# An antibody Fv against an Ssb-like OB fold

The starting design is an antibody Fv modelled with both chains resting on its target, a single-stranded DNA binding protein with an Ssb-like OB fold from the TACK group of archaea. All structures and binding effects here are computed, not measured, and reflect how a structure prediction model judges the interface.

Target: MSDIKEGDNEINIEAEVVEKSYAREVRSKYGRVLMVADATLKDETGKITMTLWNEQVKQVMVGDKVKIENGYAKSFRNILQLSTGKYGKLTVI

Starting design: VH: QITLKESGPTLVKPTQTLTLTCTFSGFSLSTPGIRMSWIRQPPGKALEWLASINSNDVKHYNPSLKSRLTVTKDTSKNQVVLTMTNMDPVDTATYYCARLTMGVFDYWGQGTLVTVSS VL: DIQMTQSPSSLSTSVGDRVTITCRASQDILFLLAWYQQKPGKAPKLLIYDASKLQSGVASRFSGSGSGTDFTFTISSLQPEDVATYFCQQKNIPSPTFGQGTKLEIK

Predicted complex (target, then binder):
């Protein structure tokens, strides 16, 4: 986890969810309403913020262990964020 | 056909430990995103969530009762077990097990009334 | 914790009447709300999830609406078998909380 940098892709990690925000609505640039929440993931090397989308928001609870496959990292307002995006997958393990 | 059934004592004395077992069939706890939960309902009062557990032993407890609660599972027997210590007459309630999926409780057991009295 | 407040606490009405029950959340829960029916002596049964979506096998006279903090549950035409207590439940955080219920009777 600590090796993740802005612009990395094909990120594969397992981590514990230690924090999760309340869900909120955002609009895509095409006008679709999306549900989002922010989670803090932790492993033995550190923490990273993850953006949860739609069904992921409903699936993930604080204390869960999650597996991220083919994730990507991007900074928003100087905070490095992990996301599955279009091609990645989140599994509660 | 999904079924859930609670079993255990119906009468417990104050200070004793309650142990309840939920036996379920018709689904696998190993399915991602499924959690088994315990919920109680005192007579004439609101439902109160107690605990949840998933196939990976991730456990969540009601913060106000956490020191008294333990939830465990036996996947080979399709069972989830609730233990609640130091029972008091105010803990008299119907205790339900329920399946938690995508934030809702989609299947419930019939419940078991547990009375705590001397 | 997110508190759920239901109104009315009880309701007595006639077969065929339209029934409306409300639920208010202490903070924004989007559409993350479910409605349950609990008949006397029975376990709760899920009727509606995501505020407005009907669970499979549930009669179409039941409906839900709302988002944010204010939610409404409606029975379009009350039937004798609908005598029950109705509860809302939120899931915008990992600790689900329930409304206190609305007891529905036939007068």
């Amino acid at each position: 986890m600590s090796d993740i940098k802005e612009g990395d892709n094909e990120i594969n990690i397992e981590a514990e969810v230690v924090e999760k925000s309340y869900a909120r609505e955002v609009r895509s640039k095409y006008g679709r309403v999306l549900m989002v929440a922010d989670a803090t993931l932790k492993d033995e090397t550190g923490k990273i913020t993850m953006t949860l989308w739609n069904e992921q928001v409903k699936q993930v609870m604080v204390g869960d262990k999650v597996k991220i496959e083919n994730g990507y990292a991007k900074s928003f307002r100087n905070i490095l964020q992990l996301s599955t995006g279009k091609y990645g997958k989140l599994t509660v393990i | 056909q999904i079924t859930l059934k609670e079993s255990g004592p119906t009468l417990v004395k104050p200070t004793q430990t309650l142990t309840l077992t939920c036996t379920f069939s018709g689904f696998s706890l190993s399915t991602p995103g499924i959690r088994m939960s315990w919920i109680r309902q005192p007579p004439g009062k609101a439902l109160e969530w107690l605990a949840s557990i998933n196939s990976n032993d991730v456990k969540h407890y009601n913060p106000s009762l956490k020191s008294r609660l333990t939830v465990t599972k036996d996947t080979s027997k399709n069972q989830v077990v609730l233990t609640m210590t130091n029972m008091d007459p105010v803990d008299t309630a119907t205790y339900y097990c329920a399946r938690l999926t995508m934030g809702v409780f989609d299947y419930w057991g019939q419940g078991t009334l547990v009375t705590v009295s001397s | 914790d997110i508190q759920m407040t239901q109104s009315p606490s009880s309701l007595s009405t006639s077969v065929g009447d339209r029934v409306t029950i409300t639920c208010r959340a202490s903070q924004d829960i989007l559409f993350l709300l479910a409605w349950y029916q609990q008949k006397p002596g029975k376990a709760p049964k899920l009727l509606i999830y995501d505020a407005s979506k009907l669970q499979s096998g549930v009669a179409s006279r039941f409906s839900g609406s709302g988002s944010g903090t204010d939610f409404t549950f409606t029975i379009s035409s009350l039937q004798p078998e609908d005598v029950a207590t109705y509860f809302c439940q939120q899931k915008n955080i990992p600790s689900p909380t329930f409304g206190q219920g609305t007891k529905l009777e036939i007068k």

Numbering runs sequentially along each chain, without an antibody scheme. The heavy chain covers target E55 to D64 and reaches target I93. The light chain lies over target Y22 to E25 and M35, and also meets target K58 and V62. Each round edits the parent, meaning the best design so far.

## The light-chain loops around target Y22 and M35

Round 1 makes light-chain N92->Q/I93->S/P94->D. The old asparagine and isoleucine touch target Y22, the asparagine also hydrogen-bonds to the target A23 backbone, and the proline rests on target V62. Is the variant predicted to bind worse than the parent?

Result: No, far better, and it becomes the parent. Glutamine and serine keep their predecessors' contacts, while aspartate touches target M61 and hydrogen-bonds to the target V62 backbone. That bond may help, but this round cannot separate the three edits.

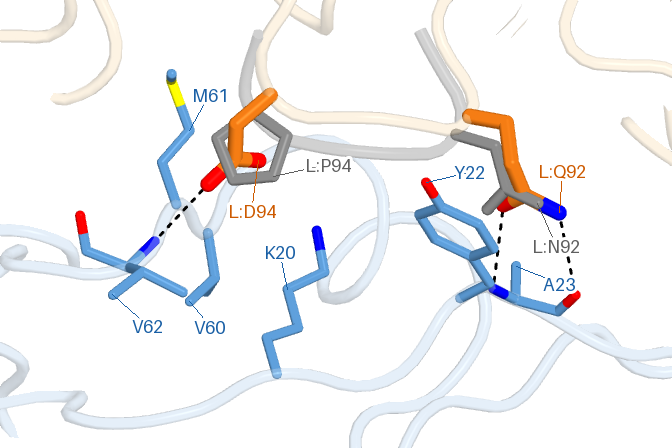
Light-chain N92->Q/P94->D near target Y22, A23, M61 and V62, with old side chains gray, new ones orange and target residues blue. Only one of the repeated predictions is pictured each time, with dashes for its possible hydrogen bonds; the text follows the consensus of the predictions, so the two can differ.

Round 2 tries heavy-chain N56->Y with light-chain L30->Y. The asparagine hydrogen-bonds to the target I93 backbone, and the leucine nestles among target A23, R24, E25 and M35. Does predicted binding go up, down or stay flat?

Result: Down, sharply. The heavy-chain tyrosine touches target I93 without the bond, and the light-chain tyrosine reaches only target R24 and E25. Either loss could contribute.

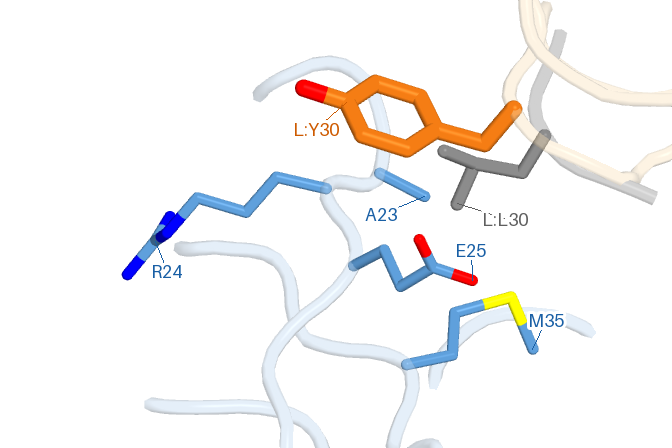
Light-chain L30->Y beside target A23, R24, E25 and M35.

Round 3 pairs heavy-chain G103->L with light-chain L32->R. The glycine grazes target K58, while the old leucine lies against target M35 and K58. Would ordering this variant be expected to give a better binder?

Result: No, a much worse one is predicted. The new leucine meets target K58 and M61, and arginine meets target A23 and M35. Light-chain L30 loses target M35, suggesting that added bulk or charge disturbs this hydrophobic cluster.

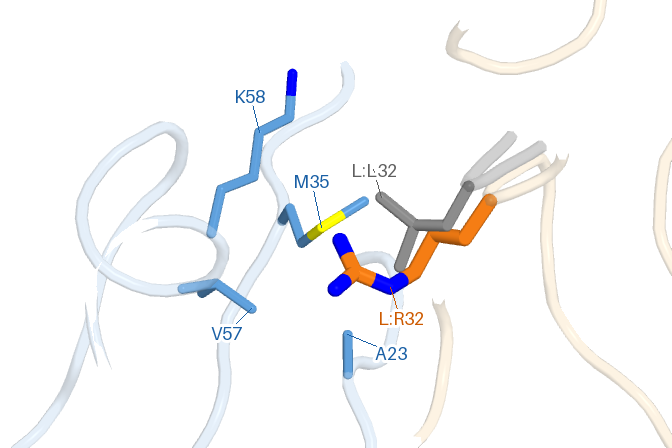
Light-chain L32->R among target A23, M35, V57 and K58.

Round 4 combines heavy-chain G33->Y with light-chain L30->D/Q92->M. The glycine skims target V92, the leucine covers target A23 to E25 and M35, and the glutamine holds target Y22 and A23. What is the effect on modelled affinity?

Result: Modelled affinity decreases greatly. No reliable pose emerges, so the new contacts are unknown. Placing a charge where leucine packs is one plausible cost.

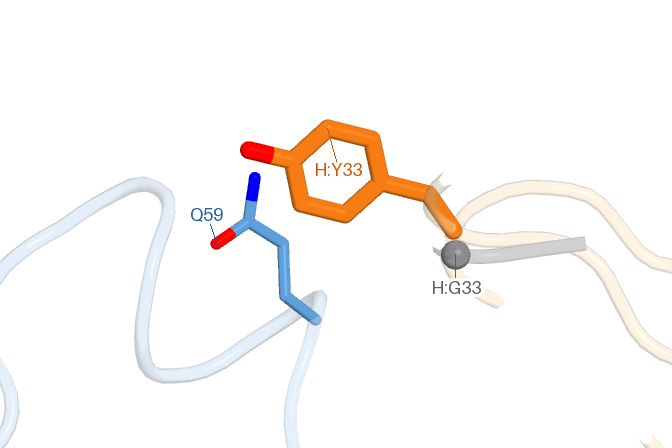
Heavy-chain G33->Y near target Q59, with the variant laid onto the parent's pose.

## The target D64 patch and CDR-L3

Round 5 makes heavy-chain V58->L and light-chain S93->N. The valine sits against target G63 and D64, the serine against target Y22. Is this variant predicted to bind worse?

Result: Yes, far worse. Asparagine keeps target Y22, but leucine only brushes the valine's partners. Its shape may fit poorly, though neither edit is tested alone.

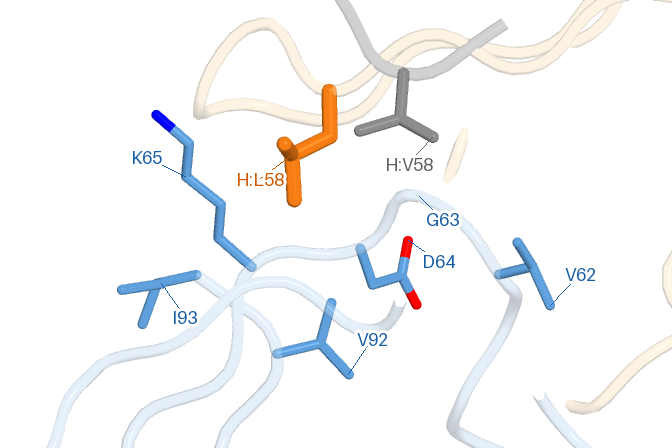
Heavy-chain V58->L beside target G63, D64 and K65.

Round 6 brings heavy-chain R35->W/M102->E and light-chain Q92->W. The arginine touches target Q59 and M61 and forms a salt bridge with target D64. The methionine contacts target E55, K58 and Q59, and the glutamine target Y22 and A23. Up, down or flat for predicted binding?

Result: Far down. The model cannot place the variant with confidence. Two bulky rings might crowd the interface, or glutamate might repel target E55.

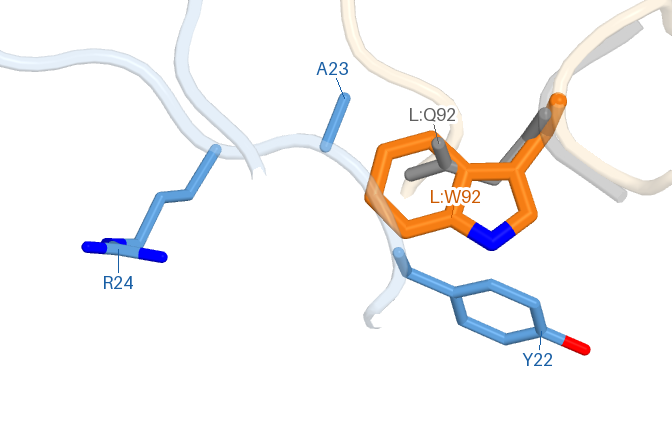
Light-chain Q92->W near target Y22, A23 and R24, with the variant overlaid on the parent's pose.

Round 7 tests light-chain Q92->N alone. The glutamine lies against target Y22 and A23 and hydrogen-bonds to the latter's backbone. Should we expect a better binder from ordering it?

Result: No, a worse one is predicted. Asparagine makes the same contacts, so these do not explain the drop. Glutamine's extra methylene may allow a more comfortable reach.

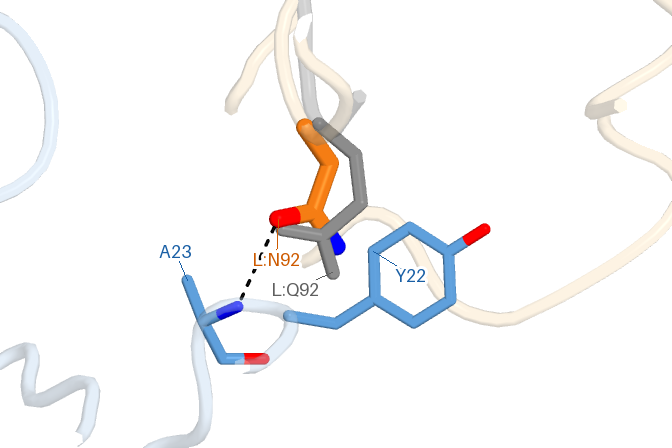
Light-chain Q92->N against target Y22 and A23.

Round 8 pairs heavy-chain R35->H with light-chain F31->I. The arginine bonds to the target Q59 backbone, touches target M61 and forms a salt bridge with target D64. The phenylalanine rests on target M35. How does computed affinity respond?

Result: Computed affinity increases, and both edits carry forward. Histidine keeps target M61 and hydrogen-bonds to target D64, while isoleucine keeps target M35. Heavy-chain P32 and L100 gain target I93 and M61 respectively, although some other contacts lapse. The smaller side chains may let the Fv settle differently.

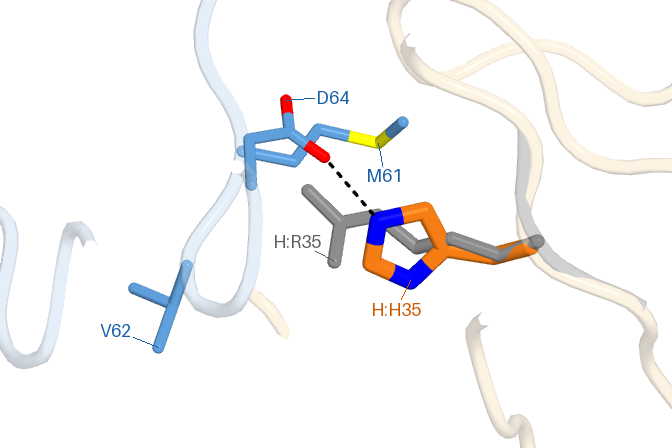
Heavy-chain R35->H near target M61, V62 and D64, with the old binder laid onto the new pose.

Round 9 makes light-chain D94->N, where the aspartate now simply rests on target V62. Is the variant predicted to bind worse than the parent?

Result: No, better, and it becomes the parent. Asparagine touches the same valine, so the contacts offer no explanation. A neutral amide may be easier to bury there than a carboxylate.

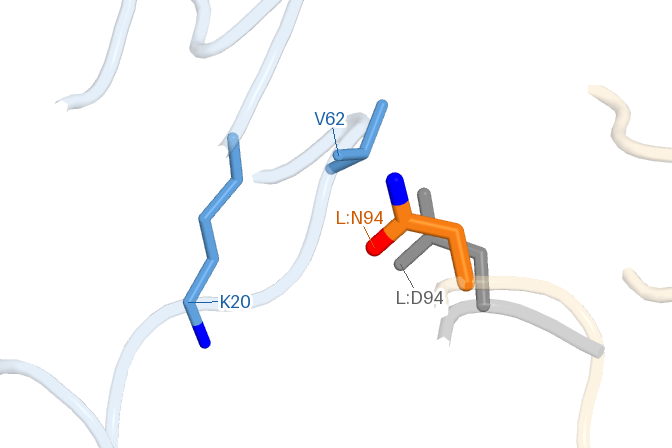
Light-chain D94->N with target K20 and V62.

## CDR-L1 and the surroundings of target M61

Round 10 combines heavy-chain N54->K with light-chain L30->F/I31->W. The asparagine hydrogen-bonds to the target G63 backbone. Both light-chain residues touch target M35, and the leucine also covers target A23 to E25. Is predicted binding up, down or flat?

Result: Down, by a wide margin. Lysine touches target G63 and D64 without that bond. The rings retain their predecessors' partners, but light-chain L32 loses target M35. Crowding or the missing bond could be responsible.

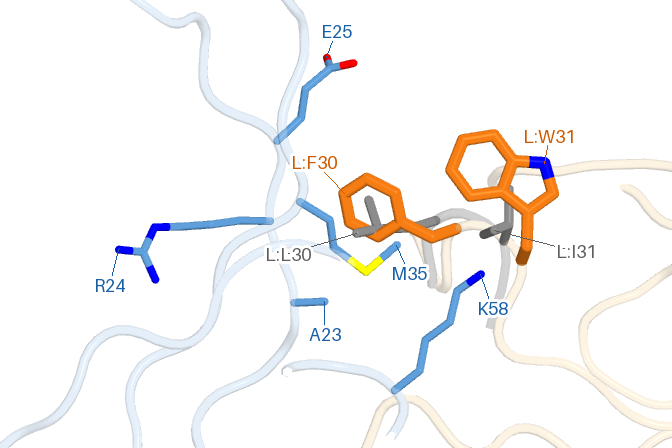
Light-chain L30->F/I31->W near target A23, R24, E25 and M35.

Round 11 tries heavy-chain T101->Y, where the threonine only grazes target M61. Would ordering it give a better predicted binder?

Result: No, an equivalent one, so the parent stays. Tyrosine also scarcely reaches target M61, suggesting that this side chain contributes little.

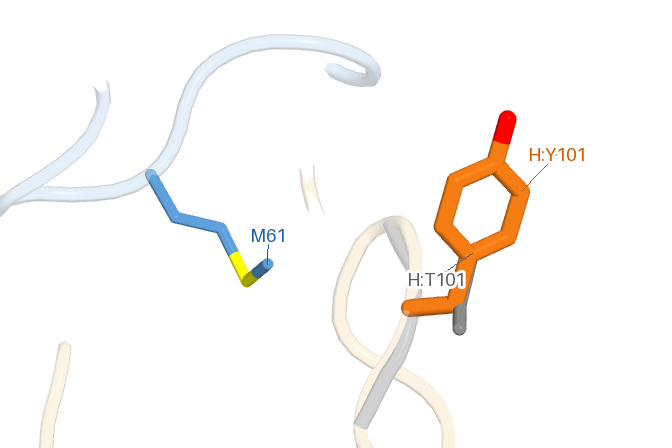
Heavy-chain T101->Y near target M61.

Round 12 makes light-chain L30->W/D50->Q/Q92->N. The leucine covers target A23 to E25 and M35, the aspartate forms a salt bridge with target K58, and the glutamine holds target Y22 and A23. What happens to modelled affinity?

Result: Modelled affinity falls steeply. Tryptophan keeps target M35 but shifts toward target N54, V57 and K58, while light-chain I31 and L32 lose that methionine. The salt bridge disappears, and asparagine, despite keeping its contacts, repeats the unfavorable edit of round 7. All three may contribute.

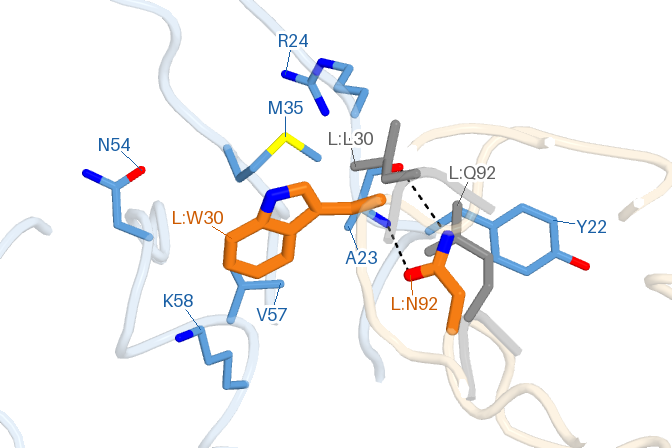
Light-chain L30->W/Q92->N among target Y22, A23, M35, N54, V57 and K58.

Round 13 joins heavy-chain G33->F/H35->V with light-chain L30->Q. The glycine skims target M61, D64 and V92, the histidine engages target M61 and D64, and the leucine spans target A23 to E25 and M35. Is predicted binding worse than the parent's?

Result: Yes, far worse, with no dependable pose to inspect. Valine's side chain cannot replace histidine's hydrogen bond, and phenylalanine may lack room, but these are inferences.

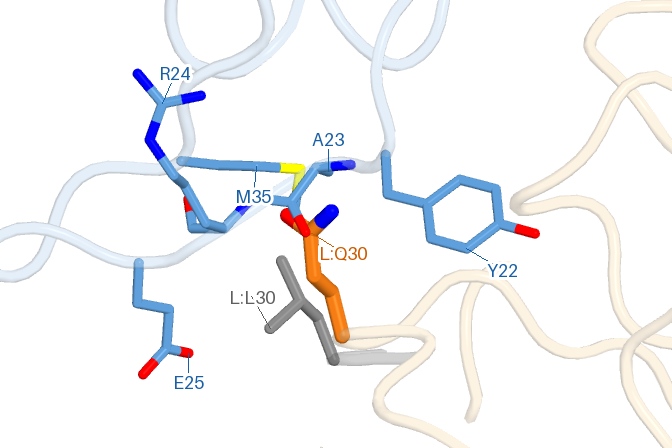
Light-chain L30->Q near target A23, R24, E25 and M35, with the variant superimposed on the parent's pose.

## CDR-H2 beside target V62

Round 14 makes heavy-chain V58->Q/H60->I and light-chain K53->Y. The valine touches target G63, the histidine touches target V62, and the lysine sits near the like-charged target K58. Up, down or flat for computed binding?

Result: Flat, and the parent stays. Glutamine keeps target G63 and adds a hydrogen bond to target E16, isoleucine keeps target V62, and tyrosine finds no stable partner. The new bond and relieved repulsion may be minor, or offset by heavy-chain P32 losing target V92.

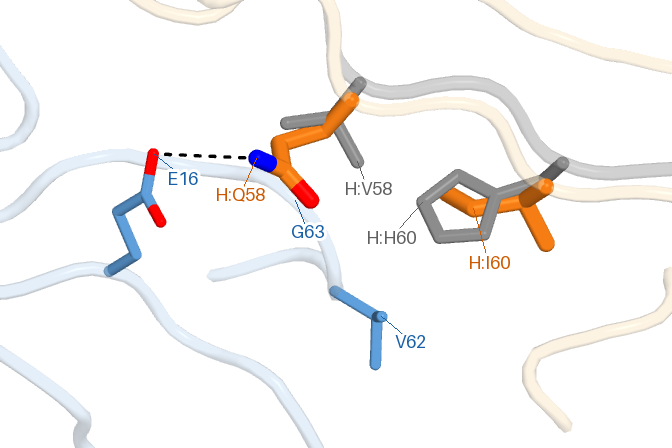
Heavy-chain V58->Q/H60->I with target E16, V62 and G63.

Round 15 pairs heavy-chain H60->V with light-chain Q92->M. The histidine rests on target V62, while the glutamine touches target Y22 and bonds to the target A23 backbone. Would ordering this pair be expected to give a better binder?

Result: No, an equivalent one is predicted, and neither edit is kept. Valine hardly reaches target V62, and methionine lies against target Y22 and A23 without the bond. Alongside round 7, this suggests that reach matters more than hydrogen bonding at light-chain 92.

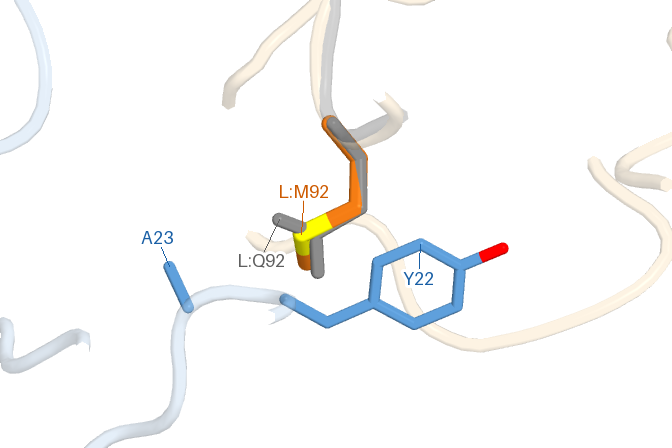
Light-chain Q92->M beside target Y22 and A23.

## The whole interface

The best design comes from round 9 and carries heavy-chain R35->H and light-chain F31->I/N92->Q/I93->S/P94->N. Its interface is confidently modelled, and it is predicted to bind far better than the start.

Final design: VH: QITLKESGPTLVKPTQTLTLTCTFSGFSLSTPGIHMSWIRQPPGKALEWLASINSNDVKHYNPSLKSRLTVTKDTSKNQVVLTMTNMDPVDTATYYCARLTMGVFDYWGQGTLVTVSS VL: DIQMTQSPSSLSTSVGDRVTITCRASQDILILLAWYQQKPGKAPKLLIYDASKLQSGVASRFSGSGSGTDFTFTISSLQPEDVATYFCQQKQSNSPTFGQGTKLEIK

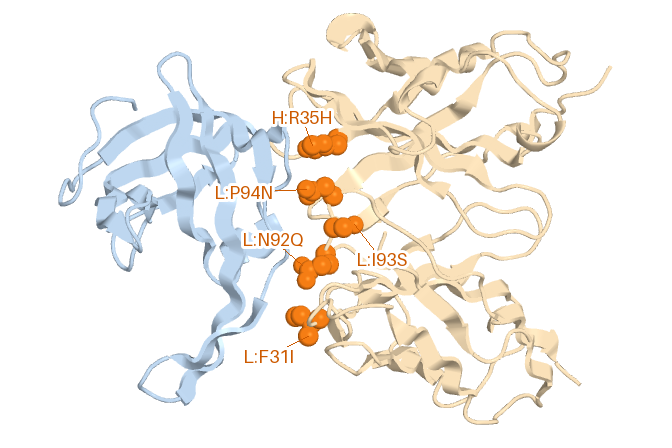
The final complex, with the target pale blue, the binder pale orange and side chains that differ from the start as orange spheres.

The predictions favor aliphatic side chains at light-chain 30, 31 and 32 around target M35, with light-chain D50 paired with target K58. Single edits support glutamine over asparagine at light-chain 92, against target Y22 and A23, and neutral asparagine over aspartate at light-chain 94, beside target V62. In the favored design, heavy-chain H35 and N54 offer compact hydrogen-bonding groups to target D64 and G63, while heavy-chain L100 and M102 pack along target K58, Q59 and M61.

Heavy-chain 60 and 101 appear tolerant. The predictions argue against replacing light-chain L30, enlarging heavy-chain G33, or bringing bulk or charge to target M35, although each warning rests on edits made in combination.